The target was RecQ-mediated genome instability protein 2 from spiders of the Araneoidea, possibly represented by a single domain. Its binding site comprised an N-terminal segment, a hydrophobic strand surface edged by lysines, and a C-terminal helix.

Target sequence: MSLCEKPARKLFINQCTKLVSEGLTANKHRSWTFLHKSQKYPAELIWIQGNIVNVSESQNSFMINDGTGIAVIASANKAPGYGAWITNGQYIMVIGEVLTTESSIEVRALKLTKLSDLNAESLWKLEVKDFWNFLEES

Starting minibinder, 78 residues: MELSEERLIKLAEKVAKKKGFKPIDKDSSLIFAIGKNGVRIYYIEGDKQKRAYIRAKGLSEEQLVEAIEEAFEEIKKQ

This is the structural model for those sequences.
Amino acid sequence: MSLCEKPARKLFINQCTKLVSEGLTANKHRSWTFLHKSQKYPAELIWIQGNIVNVSESQNSFMINDGTGIAVIASANKAPGYGAWITNGQYIMVIGEVLTTESSIEVRALKLTKLSDLNAESLWKLEVKDFWNFLEES
Amino acid sequence: MELSEERLIKLAEKVAKKKGFKPIDKDSSLIFAIGKNGVRIYYIEGDKQKRAYIRAKGLSEEQLVEAIEEAFEEIKKQ
Repeated sequence: MSLCEKPARKLFINQCTKLVSEGLTANKHRSWTFLHKSQKYPAELIWIQGNIVNVSESQNSFMINDGTGIAVIASANKAPGYGAWITNGQYIMVIGEVLTTESSIEVRALKLTKLSDLNAESLWKLEVKDFWNFLEES
Repeated sequence: MELSEERLIKLAEKVAKKKGFKPIDKDSSLIFAIGKNGVRIYYIEGDKQKRAYIRAKGLSEEQLVEAIEEAFEEIKKQ
């Protein structure tokens, strides 16, 4: 039993269009990488945050908007953290696997977190930049 | 000793168990960002994101375990 997730990469949603598919693994999971300043980083898990803007009638999926783009969050009802709090306008954190970047950014939810701190949204831009500066410098 | 992601994760998991952290469940996650000289640990608990840094370059295995223990203690204080 693993005590850790694979490394999750903090990304803006528009950066997800730059993910490169490395094909399918033996386990039929799509392998993705992110190119940052000429270095490739595995991006099997991503960490994104945004406001919920469209919850499906089934409530199994929804969209989030982080100001740079919109991502579809699939299989939300199967992820830890799913609940009745999933409503339009709620700011959230999603850890998940990229499903496709072709026609839209689609992410299979692995963990959903309601973010109640009013500062969370304003800080996210700095957090993404800080994450990548750390990987580059430290 | 050369820092590898797999070795680091194994050591951190051992220390996390010892310290009573639950790295993966509905309420928490433990995530690493592995840089050139060290590692940043993100601990997500509820809606809080806590973090600590370990300077890992040049450390022996014993020193790395001690540094990880200190990082988790720092996280607990947050």

Initially, the binder's first helix lay against target Cys4 and Pro7, while its strands covered target Trp47, Met93, Ile95, Phe131 and Phe134. All structures and changes in binding were computed, and none was measured experimentally. Each step mutated the current lead, meaning the best design up to that point, and only improvements were carried forward.

## Step 1: Position 29

Judged against the starting design, Ser29Asp conferred no change in predicted binding. The serine, in the first strand, had hydrogen-bonded to target Lys111, whereas aspartate only grazed that lysine despite its complementary charge. The bond therefore appeared dispensable.

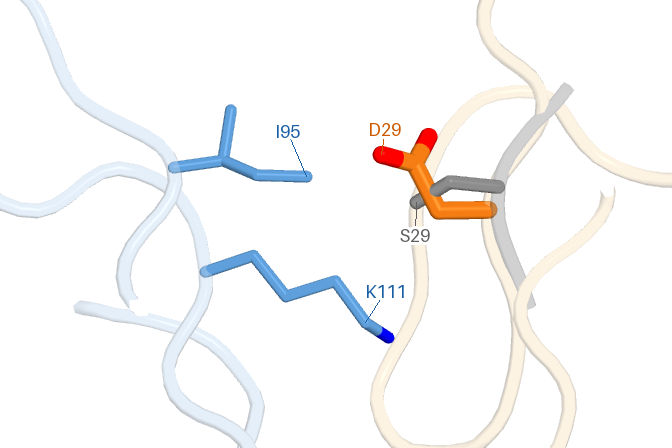
Ser29Asp beside target Ile95 and Lys111, with the old side chain in gray, the new one in orange and target residues in blue. Only one of the repeated predictions is pictured each time, with dashes for its possible hydrogen bonds; the text follows the consensus of the predictions, so the two can differ.

## Step 2: Positions 32 and 37

Phe32Val/Asn37His was predicted to be binding-neutral. The smaller valine gave up the first strand's contact with target Cys4, while histidine preserved a loop's backbone bond to target Ser138. Binder Glu5 gained a salt bridge to target Arg9, perhaps offsetting the loss of backbone bonds from binder Asp25 and Ser28 to target Lys111.

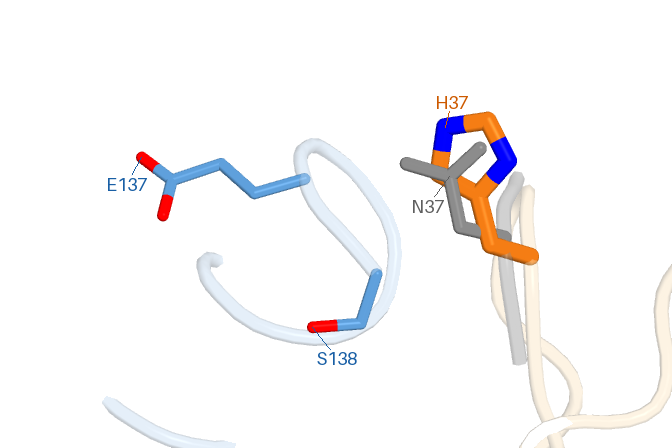
Asn37His near target Glu137 and Ser138.

## Step 3: Position 13

Relative to the current lead, Glu13Phe seemed to favor complex formation strongly in the model, and it was adopted. This helix position exchanged contact with target Cys4 for contact with target Glu5, where an uncharged ring plausibly suited better than another carboxylate. Elsewhere, binder Phe32 formed a backbone hydrogen bond with target Ala8, binder Ile34 met target Pro7, and the backbone of binder Lys26 bonded to target Lys111. Part of the benefit may thus have come from a reseating of the interface.

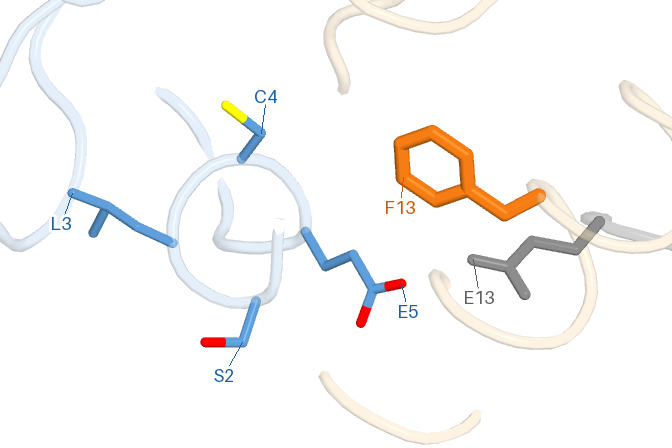
Glu13Phe alongside target Ser2, Leu3, Cys4 and Glu5.

## Step 4: Position 9

In the modelled complex, the Ile9Tyr variant bound far less favorably than the current lead. Isoleucine had rested on target Pro7, and tyrosine also reached target Met1 and Lys6. However, the first strand lost its hold on target Pro7 and Ala8, suggesting that extra bulk on the helix displaced it.

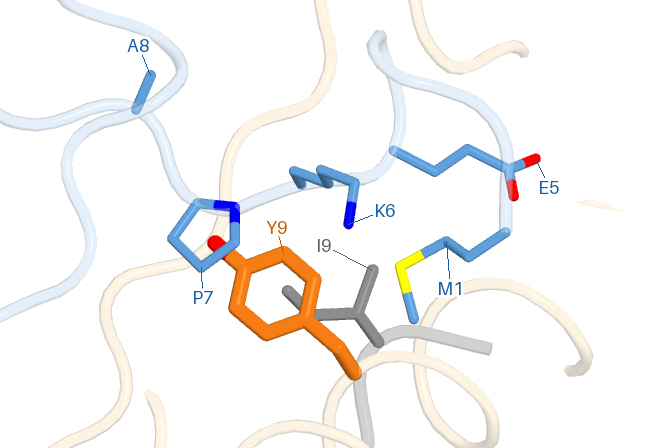
Ile9Tyr among target Met1, Lys6, Pro7 and Ala8.

## Step 5: Positions 37, 39 and 40

Compared with the current lead, Asn37Asp/Val39Thr/Arg40Glu conferred greatly diminished predicted binding. Binder Arg40, in the second strand, had paired with target Asp130 and leaned on target Phe134; glutamate paired with target Lys10 instead. Binder Asp37 lost contact with target Ser138, and binder Thr39 made no lasting contact. Charge reversal beside an acidic residue was a plausible cause, although it was not tested alone.

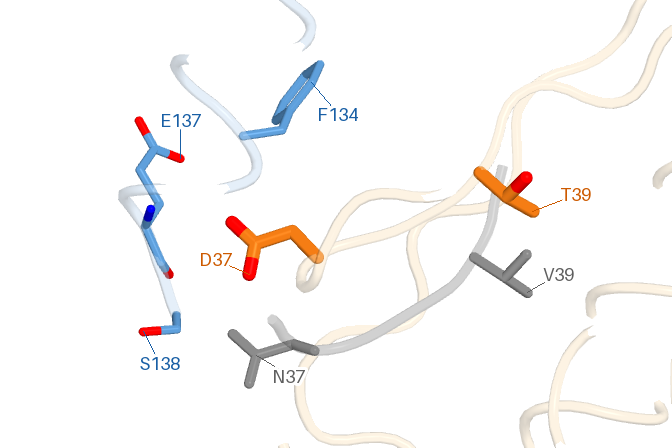
Asn37Asp/Val39Thr near target Phe134, Glu137 and Ser138.

## Step 6: Positions 5, 26 and 33

Glu5Asp/Lys26Tyr/Ala33Ile was computed to be binding-neutral. Isoleucine extended from the first strand beyond target Phe134 to Ala8, Lys10, Trp47 and Phe131, and tyrosine reached target Pro80. The shorter aspartate lost the salt bridge to target Arg9, so gains and losses may have cancelled.

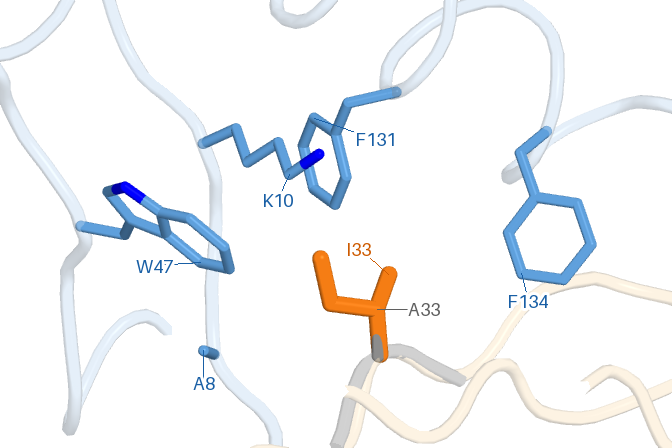
Ala33Ile among target Ala8, Lys10, Trp47, Phe131 and Phe134.

## Step 7: Position 25

Relative to the current lead, Asp25Glu was predicted to disfavor complex formation markedly. One added methylene preserved the charge, yet this loop residue lost its backbone bond to target Lys111, and the first strand parted from target Pro7 and Ala8. The shorter aspartate may have supported a loop shape that positioned the strand.

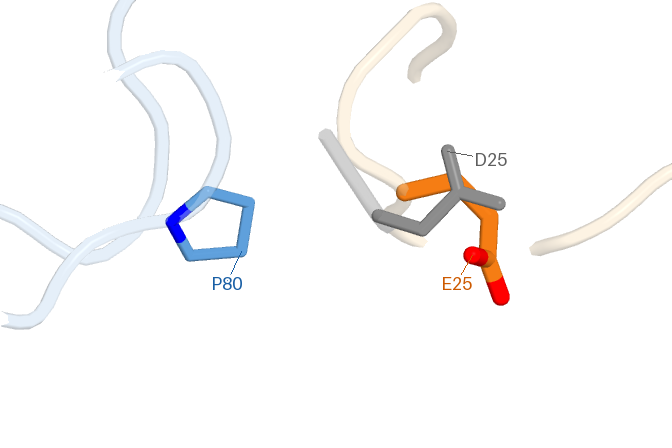
Asp25Glu beside target Pro80.

## Step 8: Positions 25, 34 and 46

As modelled, the Asp25Val/Ile34Leu/Gly46Thr variant bound much less favorably than the current lead. Binder residues 25 and 26 lost their backbone bonds to target Lys111, leucine abandoned isoleucine's contact with target Pro7, and binder position 46 remained peripheral. This echoed the previous step, though the mutations' individual effects could not be separated.

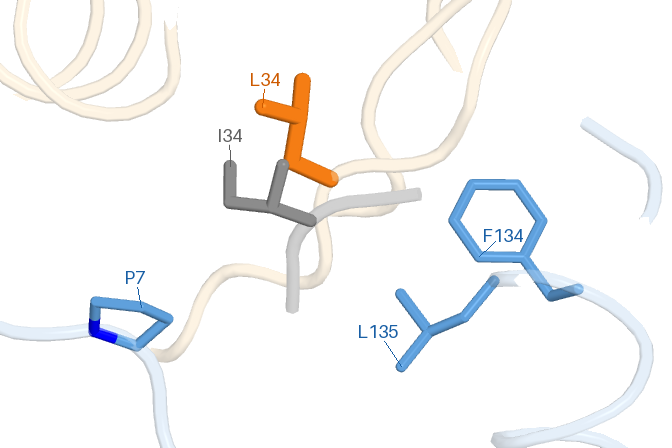
Ile34Leu with target Pro7, Phe134 and Leu135.

## Step 9: Positions 28, 29 and 49

Judged against the current lead, Ser28Asp/Ser29Pro/Gln49Lys conferred sharply reduced predicted binding. Aspartate remained marginal, proline met target Ile95 and Lys111, and the new lysine formed a salt bridge with target Glu127. Against these additions, existing backbone bonds to target Lys111 and Ala8 disappeared. Proline, which lacks an amide hydrogen and restricts the backbone, may have distorted the first strand.

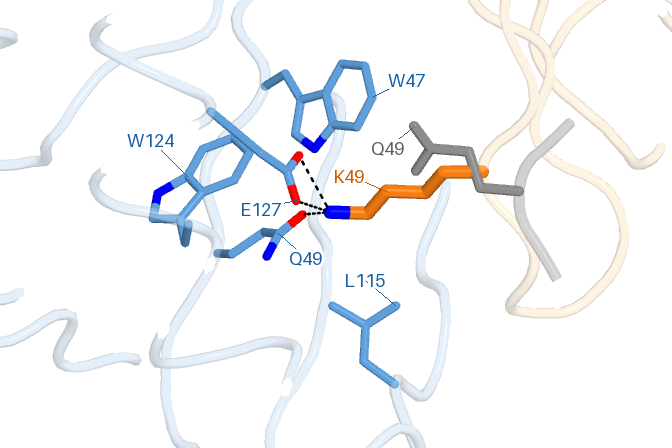
Binder Gln49Lys near target Trp47, Gln49 and Glu127.

## Step 10: Positions 33 and 37

Ala33Val/Asn37Arg was a predicted gain for binding, and both mutations joined Glu13Phe in the current lead. Valine added target Phe131 to alanine's contact with target Phe134, as might suit a compact hydrophobic group facing aromatic rings. Arginine hydrogen-bonded to the backbone of target Ser138, which asparagine had merely rested against. Neither mutation could be credited alone.

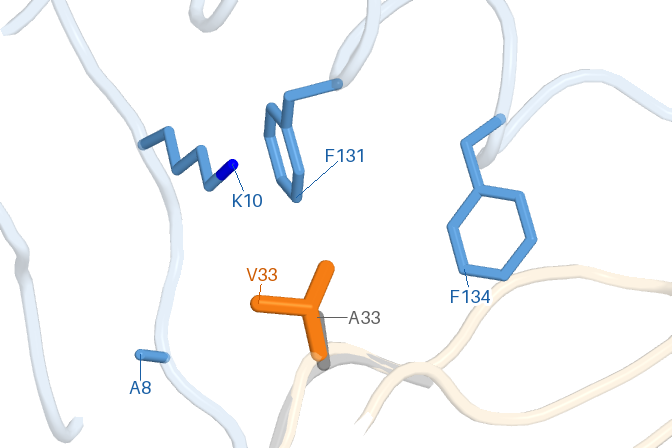
Ala33Val among target Ala8, Lys10, Phe131 and Phe134.

## Step 11: Positions 31 and 47

Relative to the current lead, Ile31Lys/Asp47Glu seemed to leave modelled complex formation unaffected. Lysine lost the contact with target Trp47 but retained target Ile95 and reached Ala8 and Leu45, presumably through its aliphatic stem. Glutamate extended its loop's contacts to target Lys114 while giving up a bond to the backbone of target Asp117.

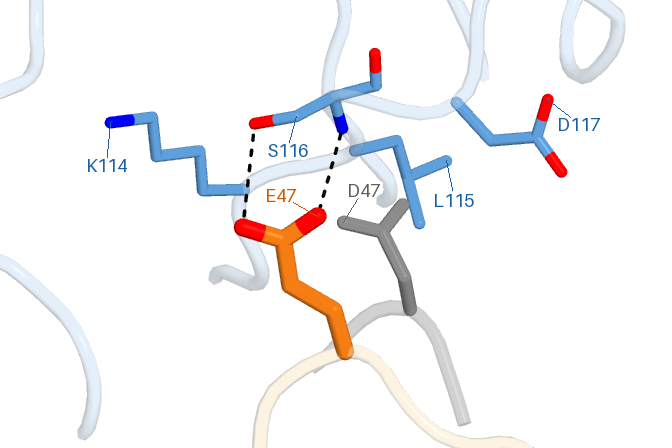
Asp47Glu beside target Lys114, Leu115, Ser116 and Asp117.

## Step 12: Positions 6, 26 and 33

In the computed complex, the Glu6Asp/Lys26Gly/Val33Tyr variant bound far less favorably than the current lead. Aspartate stayed peripheral, and glycine kept the backbone bond to target Lys111. Tyrosine added contacts with target Lys10 and Trp47, but its strand neighbors released target Pro7 and Ala8. Since variants carrying valine or isoleucine here had fared better, the ring was possibly too large, although glycine's flexibility could also have contributed.

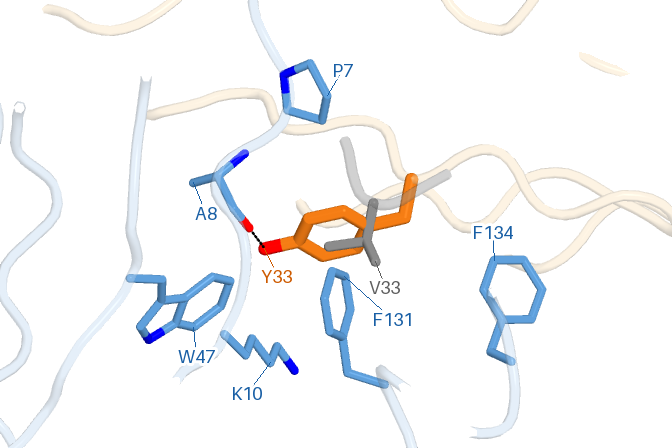
Val33Tyr among target Pro7, Ala8, Lys10, Trp47, Phe131 and Phe134.

## Step 13: Position 5

Compared with the current lead, Glu5Ile conferred much weaker predicted binding. The helix glutamate had touched target Pro7 and paired with target Arg9, whereas isoleucine engaged neither. These losses may not be the whole explanation, because aspartate had also disengaged in step 6 without net cost, albeit alongside other mutations.

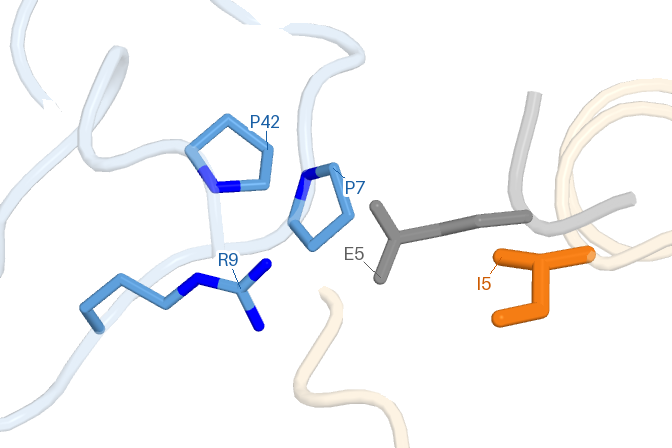
Binder Glu5Ile near target Pro7, Arg9 and Pro42.

## Step 14: Positions 5, 44 and 53

Glu5Tyr/Ile44Tyr/Tyr53Trp was binding-neutral in the prediction. Binder Tyr5 stayed against target Pro7 without the salt bridge, and binder Tyr44 covered target Trp47 and Met93 as isoleucine had. Tryptophan, in the third strand, lost contact with target Phe134. The pairing with target Arg9 again appeared dispensable in some combinations.

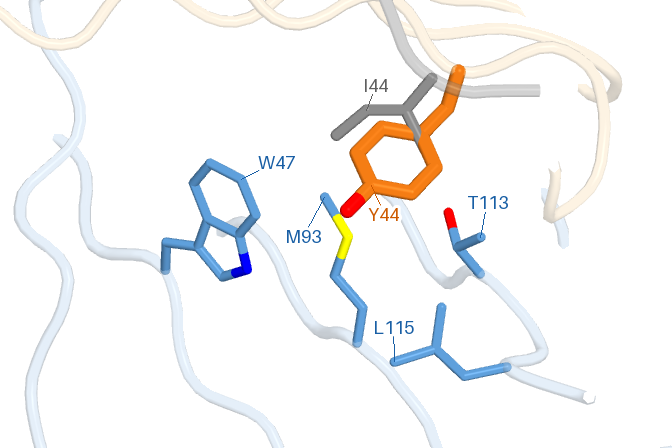
Ile44Tyr beside target Trp47, Met93, Thr113 and Leu115.

## Step 15: Positions 9, 47 and 54

Relative to the current lead, Ile9Ala/Asp47Glu/Ile54Val was predicted to favor complex formation, and all three mutations were retained. Alanine preserved the helix's contact with target Pro7 with less bulk. Glutamate lay along target Lys114 to Ser116, bonding to both the backbone and side chain of that serine, while binder position 54 stayed off the interface. Asp47Glu had made the same contacts in the neutral step 11, so the source of the gain remained unresolved.

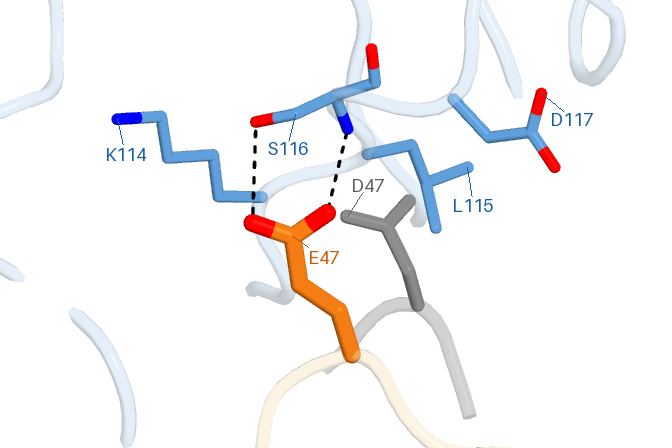
Asp47Glu alongside target Lys114, Leu115, Ser116 and Asp117.

## Step 16: Position 42

In the modelled complex, the Tyr42Phe variant bound about as favorably as the current lead and was not adopted. Removing the hydroxyl eliminated a hydrogen bond to target Lys10, but the second-strand ring still lay against target Lys10 and Trp47. The hydroxyl therefore seemed to contribute little.

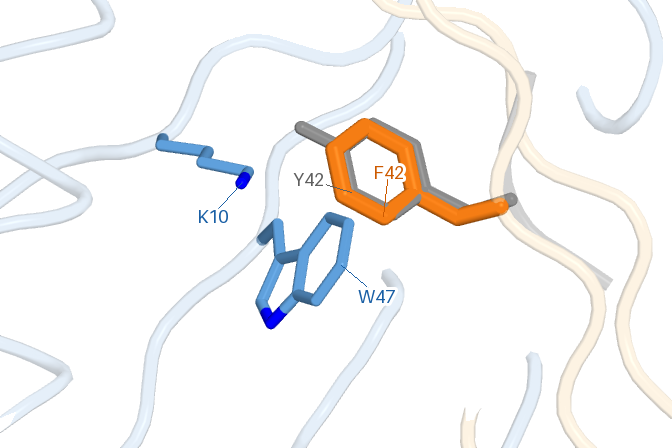
Tyr42Phe beside target Lys10 and Trp47.

## The resulting design and the target's preferences

The best design overall came from step 15 and carried Ile9Ala/Glu13Phe/Ala33Val/Asn37Arg/Asp47Glu/Ile54Val. It was predicted to bind far better than the starting design, with a confidently modelled interface.

Final sequence: MELSEERLAKLAFKVAKKKGFKPIDKDSSLIFVIGKRGVRIYYIEGEKQKRAYVRAKGLSEEQLVEAIEEAFEEIKKQ

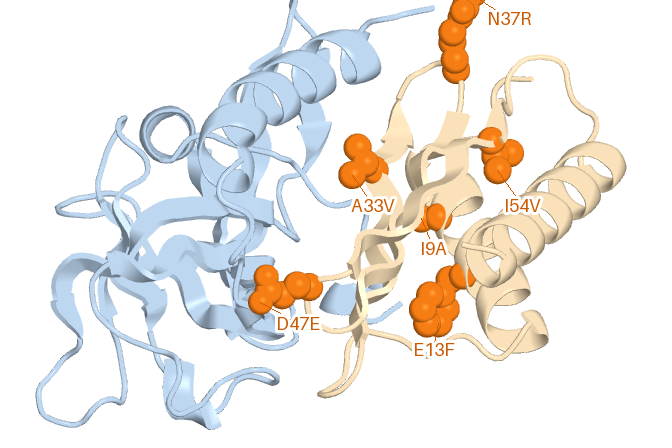
The whole final complex, with the target in pale blue, the binder in pale orange and side chains that differ from the start as orange spheres.

Along the target's N-terminal segment, the predictions favored a binder helix with phenylalanine at position 13, the only individually isolated improvement, together with an aliphatic residue as small as alanine at 9 and glutamate rather than isoleucine at 5. They also favored keeping binder Phe32 backbone-bonded to target Ala8, binder Ile34 on target Pro7, and aspartate at binder position 25 beside target Lys111.

At the center, the preferred design placed hydrophobic side chains at binder positions 31, 42 and 44 over target Trp47, Met93 and Ile95, although lysine at 31 was tolerated in one combination. Valine at 33 met target Phe131 and Phe134. Long polar side chains served the rim, with binder Arg40 at target Asp130, binder Arg37 at target Ser138 and binder Glu47 at target Ser116.

The predictions argued against tyrosine at binder position 9 and even the conservative glutamate at 25. Less certainly, because they were tested only in combinations, they also disfavored proline at 29, tyrosine at 33 and an acidic residue at 40. Added side-chain contacts repeatedly failed to sustain predicted binding when the first strand lost its backbone bond to the target.